The nanobody covered a largely acidic surface of a CBS domain-containing protein from Actinomycetes, where short helices and their adjoining loops set aspartates beside exposed hydrophobic side chains. All structures and outcomes described here were computed, and none was measured in an assay.

Target sequence: MVADPKTLPSHASVTAARDAFADEHVHLLLLVEGRELVGTLTRDDLAGEHPPQMSALDLATLEGRVIAPDVPLDEAGARMRDTGRRRLAVVDGEGRLLGLLCLKRHGRGFCTAEDLASRRSSQA

Starting nanobody: EVQLQESGGGLVQAGGSLRLSCAASGRTSSILGMGWFRQAPGKEREFVAEIWNKSGNTYYADSVKGRFTISRDNAKNTVYLQMNSLKPEDTAVYYCAATIRGDSVTRYWGQGTQVTVSS

Modelled complex:
Amino acid sequence: MVADPKTLPSHASVTAARDAFADEHVHLLLLVEGRELVGTLTRDDLAGEHPPQMSALDLATLEGRVIAPDVPLDEAGARMRDTGRRRLAVVDGEGRLLGLLCLKRHGRGFCTAEDLASRRSSQA
Amino acid sequence: EVQLQESGGGLVQAGGSLRLSCAASGRTSSILGMGWFRQAPGKEREFVAEIWNKSGNTYYADSVKGRFTISRDNAKNTVYLQMNSLKPEDTAVYYCAATIRGDSVTRYWGQGTQVTVSS
Repeated sequence: MVADPKTLPSHASVTAARDAFADEHVHLLLLVEGRELVGTLTRDDLAGEHPPQMSALDLATLEGRVIAPDVPLDEAGARMRDTGRRRLAVVDGEGRLLGLLCLKRHGRGFCTAEDLASRRSSQA
Repeated sequence: EVQLQESGGGLVQAGGSLRLSCAASGRTSSILGMGWFRQAPGKEREFVAEIWNKSGNTYYADSVKGRFTISRDNAKNTVYLQMNSLKPEDTAVYYCAATIRGDSVTRYWGQGTQVTVSS
């Protein structure tokens, strides 16, 4: 689990969301209000014609994109492989964002903090 | 598995008004927003207006701003397009569209309703 994933504010525009997806390593955008996860987006969610100033939250969902922190990693991995979902937001019982669960492309293991640190090297 | 039924089209003289309705049925809880597109003979389908459920925001094509108003009745899963000051250029088949949440976001279309504005 990545404990400090990148987020956007809940009021982010479609333009801001598309700009975030310009980083090809970003596959799931996390929209937050304070510490609460209020929406998620994929690139496919932003496909089609939408006004650039439109609220990205209007296109967002939590359904099928969240997981509880107490689910064992082996079980989480199996569910993600079975559904074809390689990214899940880890959310507690109060809706607070705890992290991001990332499955490697071939379904063999999880992305590490080191994997994300290499993508963030220009930020350090 | 959302079905859209348009109504309210017809023949009207220039300067007149019409109100279109679009009722959604089926898995309506997955609807994110609804709106209207139109297609005149020999032209491509064009955007007219949309209303979004979470924000309540509305968006309009420049050609209809100030003349058309989109509204929603959530209890009936119905959107309306009030069309005032109609012009012959507004003559088209008007299609209801719904933006639907599945695994990703897709748009579904109604069968269309004819609006004819005579001089």

Residues are numbered sequentially along each chain, without an antibody numbering scheme. Each trial modified the best design so far, termed the parent, and was compared with it.

The first trial, W52R/S55G, altered CDR2, where W52 lay against target M54, D58 and L59, and binder S55 hydrogen-bonded to D58 through backbone and side chain. Predicted target engagement was greatly reduced. No reliable binding mode remained, plausibly because aromatic packing and the serine hydroxyl were lost together.

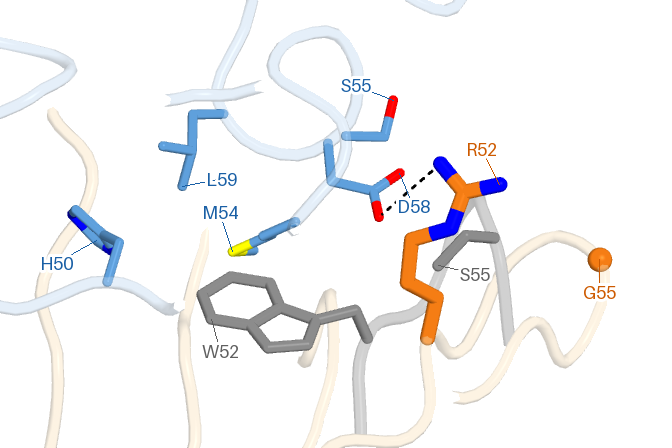
W52R/S55G with target M54, D58 and L59, showing old side chains in gray, new ones in orange and target residues in blue. The close-ups each come from a single predicted structure, whose polar contacts are dashed; some don't hold up in repeat predictions, and the text doesn't count them.

In L32I/S104K, the original CDR1 leucine grazed target D58 and L59, while the CDR3 serine rested on target D44. The substitutions reduced predicted affinity. The nanobody shifted, bringing I32 against target V38 and K104 marginally into contact with target T61 and E63; neither change could be held individually responsible.

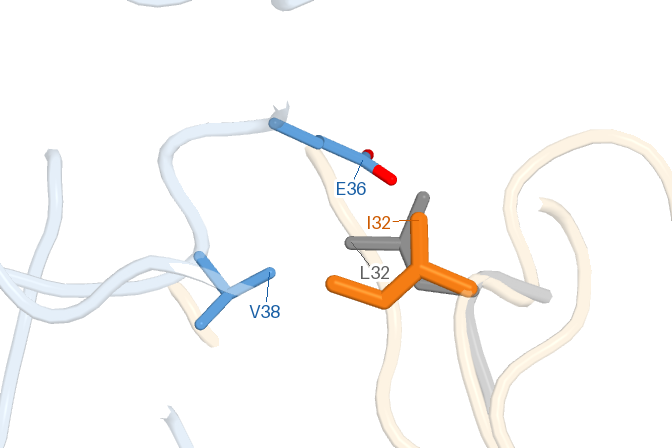
L32I with target E36 and V38, the parent superimposed on the new pose.

D103Y/V105K replaced a CDR3 aspartate that formed a salt bridge with target R85 and a backbone hydrogen bond to R65, and a valine lying against target D45. The modelled binder was looser than the parent. In an altered pose, Y103 only brushed target T61 and E63, and K105 found no stable partner. Lost charge pairing, lost packing or both may have contributed.

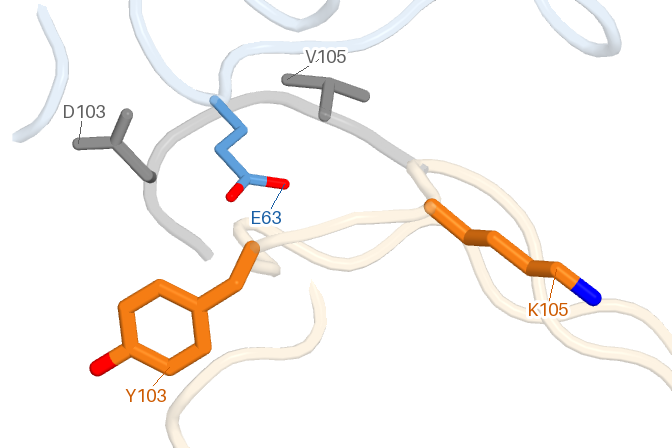
D103Y/V105K with target E63, the parent superimposed on the new pose.

S55D changed only the binder serine that hydrogen-bonded to target D58. Computed affinity went sharply down. The nanobody could not be placed with confidence, probably because a hydrogen-bond donor had become a carboxylate facing another carboxylate.

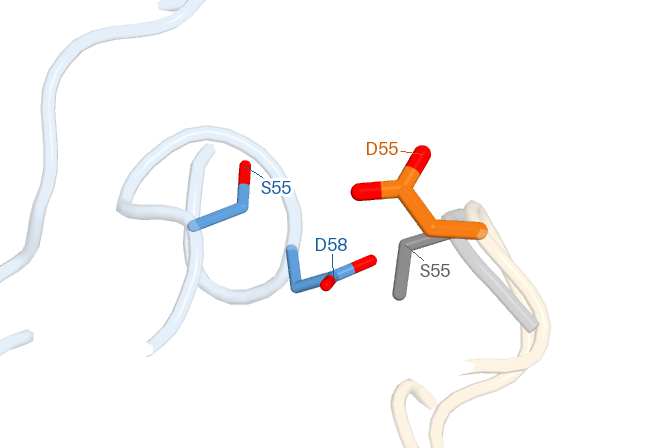
Binder S55D with target S55 and D58, the variant superimposed on the parent's pose.

W52Y/K54R exchanged the tryptophan on target M54, D58 and L59 and the CDR2 lysine on target L57. Predicted engagement improved, and this variant became the parent. Y52 kept the tryptophan's partners, R54 retained L57 and added a hydrogen bond to the target V38 backbone, and binder Y59 gained one to target D58. Arginine's longer reach and hydrogen-bond donors may have helped, although the changes were not tested separately.

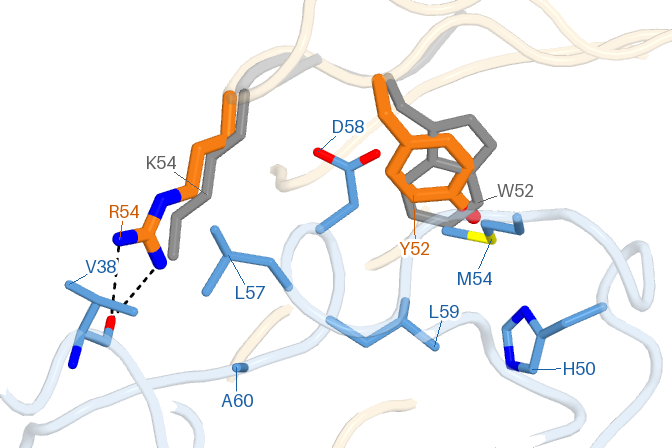
W52Y/K54R with target V38, M54, L57, D58 and L59.

V105I enlarged the CDR3 valine, which in this parent contacted target D45 and L59. The substitution was approximately neutral for predicted affinity and was not retained. I105 touched the same residues, while binder Y52 lost its packing with target L59 and binder S104 with target D44, suggesting that the added bulk offered no net benefit.

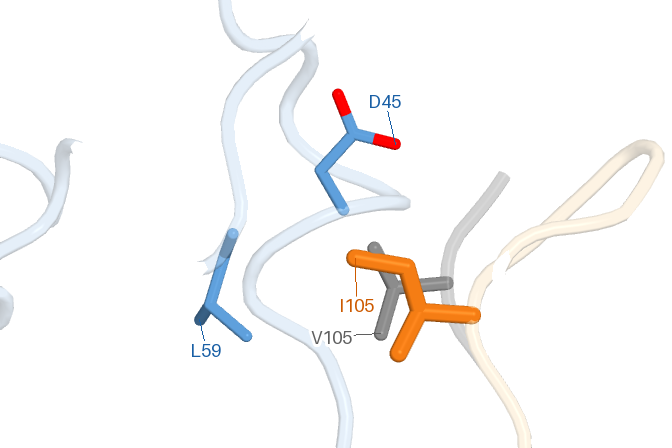
V105I with target D45 and L59.

R54D reversed the charge of the residue reaching target L57 and the V38 backbone. The binder was predicted to be far looser, and it had no well-defined pose. Aspartate could not have supplied arginine's reach or donors, and may have been repelled by nearby target D58.

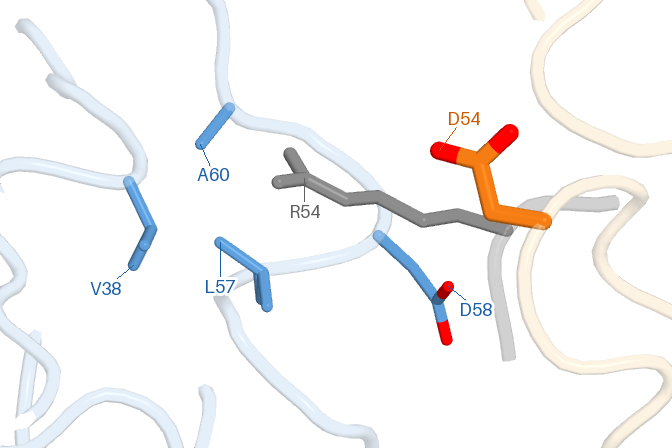
R54D with target V38, L57 and D58, the variant superimposed on the parent's pose.

Y52Q put an amide in place of the ring covering target M54, D58 and L59. Computed affinity fell steeply. No convincing complex emerged, consistent with the methionine and leucine requiring a broad, largely nonpolar partner.

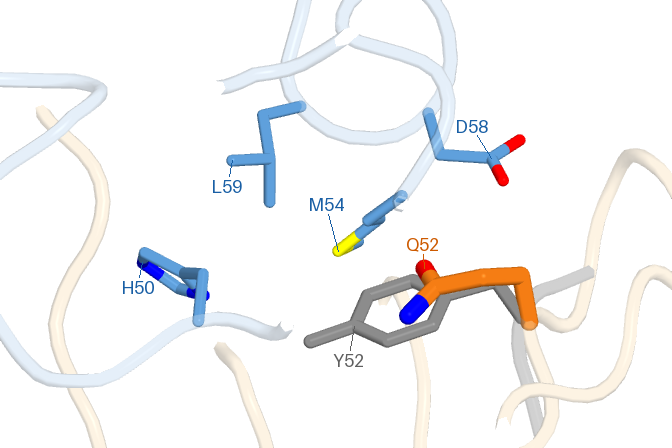
Y52Q with target H50, M54, D58 and L59.

E50R/Y59F involved a CDR2 glutamate that scarcely reached target P51, and a tyrosine that contacted target P51, Q53 and M54 while hydrogen-bonding to target D58 and the target S55 backbone. Modelled engagement was much reduced, with no dependable pose. Removal of the tyrosine hydroxyl and reversal of the glutamate's charge were both possible causes.

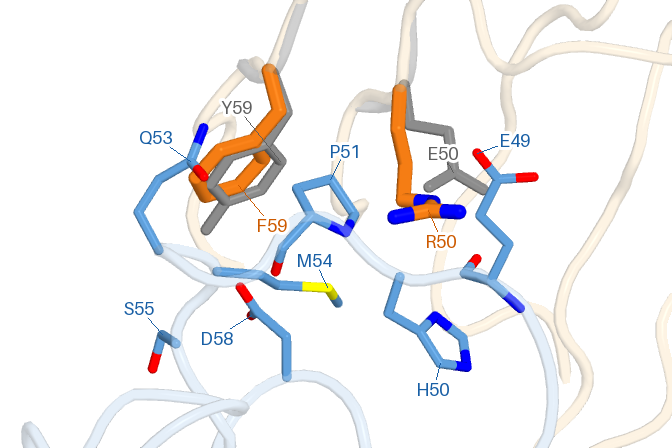
E50R/Y59F with target P51, Q53, M54, S55 and D58, the variant superimposed on the parent's pose.

S55D/R107T changed the serine bonded to target D58 and a CDR3 arginine that hydrogen-bonded to target H50 and the E49 backbone. The pair greatly reduced predicted affinity and left the binding mode uncertain. S55D alone had done the same to the starting design, so any cost of R107T could not be discerned.

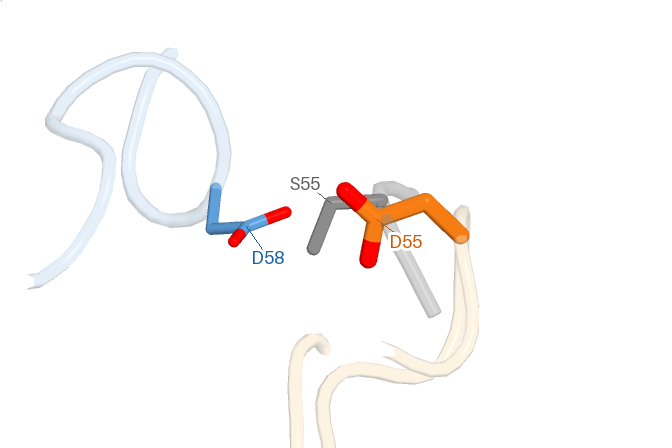
Binder S55D with target D58, the variant superimposed on the parent's pose.

Y52E/S55T replaced both the ring on target M54, D58 and L59 and the serine bonded to D58. The expected result was a looser binder than the parent. In a different pose, E52 hydrogen-bonded to the target G34 backbone near the like-charged E33, and T55 made no persistent contact. An acid probably suited the original patch poorly, though the threonine's role was not isolated.

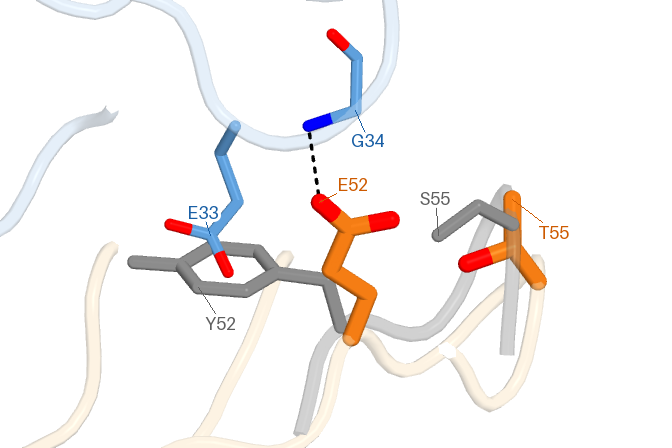
Y52E/S55T with target E33 and G34, the parent superimposed on the new pose.

Y52D altered only the tyrosine lying over target M54, D58 and L59. Computed affinity dropped markedly, and no trustworthy placement was found. As with glutamine, loss of the ring was the likely cause, perhaps compounded here by repulsion from D58.

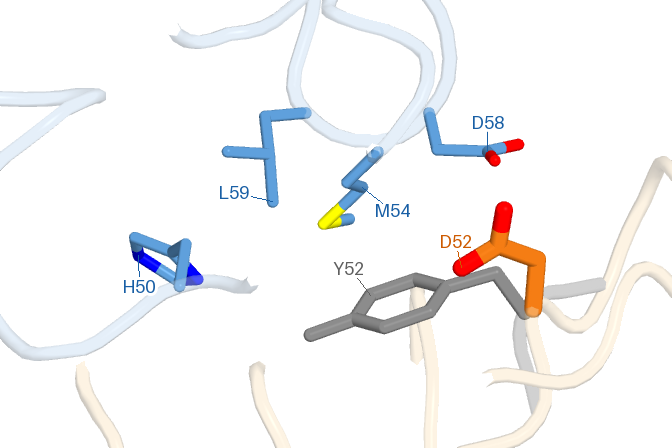
Y52D with target M54, D58 and L59, the variant superimposed on the parent's pose.

In R101I/S104G, the original CDR3 arginine formed a salt bridge with target D45, hydrogen-bonded to the L59 backbone and lay against T61, close to the target's own R65; the serine touched target D44. Predicted engagement was far below that of the parent. The pose was unresolved, plausibly because isoleucine lacked arginine's polar groups, although glycine may also have made the loop more mobile.

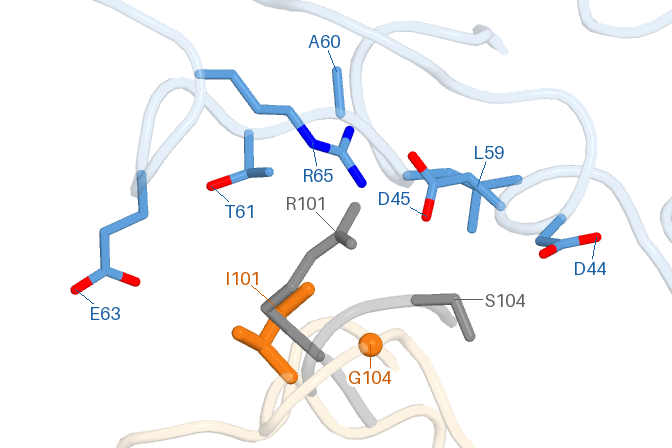
R101I/S104G with target D44, D45, L59, T61 and R65, the variant superimposed on the parent's pose.

S104R introduced a long, basic side chain where serine rested on target D44. The substitution strongly reduced predicted affinity. Despite the nearby acids, no credible pose resulted, suggesting that size mattered more here than complementary charge.

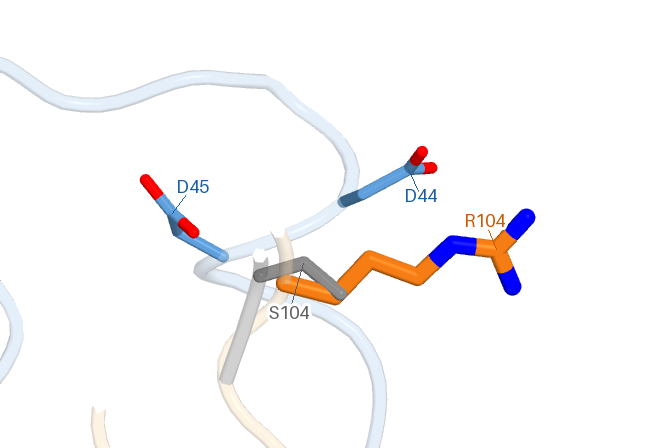
S104R with target D44 and D45, the variant superimposed on the parent's pose.

R101Y replaced the arginine engaging target D45, L59 and T61. The modelled binder was much looser. Y101 preserved the T61 contact but neither the salt bridge nor the backbone hydrogen bond. In CDR2, N57 gained a hydrogen bond to target D58 while binder S55 lost its backbone bond to it. Packing alone apparently could not replace arginine's polar interactions.

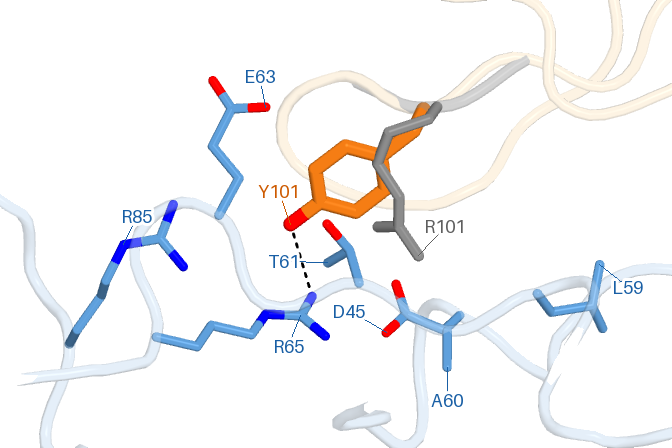
R101Y with target D45, L59, T61 and R65.

E50Q neutralized the binder glutamate at the edge of target P51. Computed affinity went down. Q50 had no consistent target contact, but so marginal a difference in contacts did not explain the result.

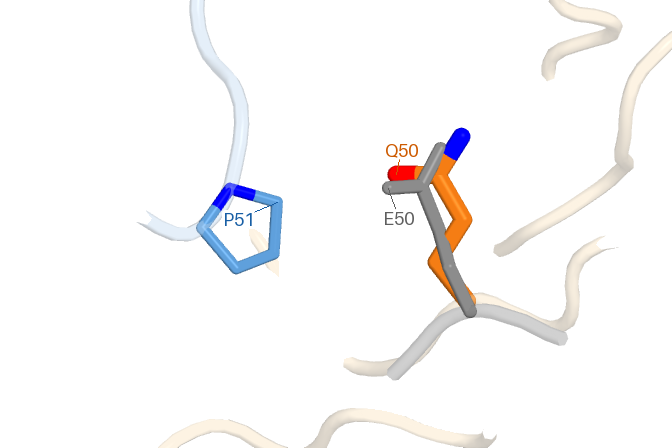
E50Q with target P51.

S104T added a methyl group to the serine against target D44. Predicted engagement improved, and the change was kept. T104 still contacted D44, so no new partner accounted for the gain; the small branched side chain may have fitted more closely or steadied the loop.

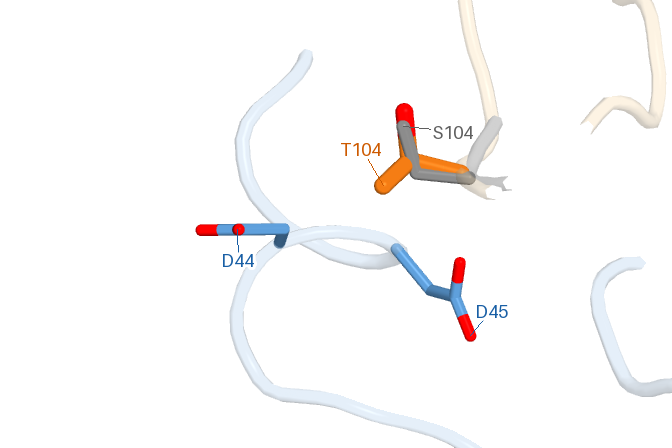
S104T with target D44 and D45.

The best design overall carried W52Y/K54R/S104T. Its interface was modelled with confidence, and its predicted binding was far better than that of the starting nanobody.

Final nanobody: EVQLQESGGGLVQAGGSLRLSCAASGRTSSILGMGWFRQAPGKEREFVAEIYNRSGNTYYADSVKGRFTISRDNAKNTVYLQMNSLKPEDTAVYYCAATIRGDTVTRYWGQGTQVTVSS

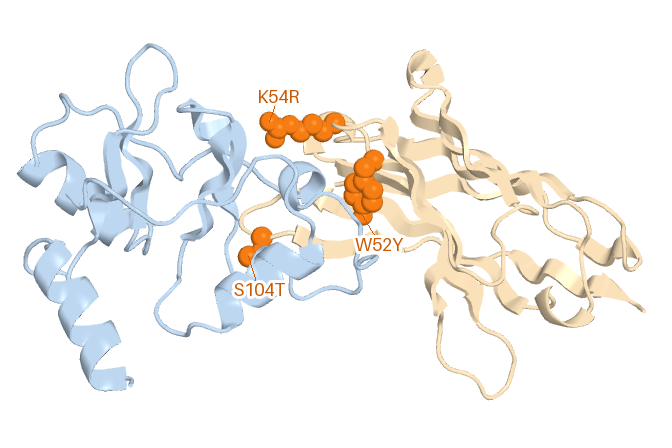
The final complex, with the target in pale blue, the binder in pale orange and the W52Y/K54R/S104T side chains as orange spheres.

Against this target, the predictions favored a CDR2 with an aromatic ring at position 52 over target M54 and L59, best as tyrosine together with an arginine at 54 reaching the target V38 backbone. They also favored keeping serine at binder position 55 to bond with target D58, glutamate at 50 and, less certainly, tyrosine at 59. In CDR3, they favored arginine at 101 to pair with target D45, a compact threonine at 104 against target D44, and valine or isoleucine at 105. Binder D103 and R107 supplied further polar contacts, but were changed only alongside other residues. The changes predicted to be worth avoiding were acids at binder positions 52, 54 and 55 near target D58, loss of the ring at 52 or the arginine at 101, and long basic side chains at 104, even on so acidic a surface.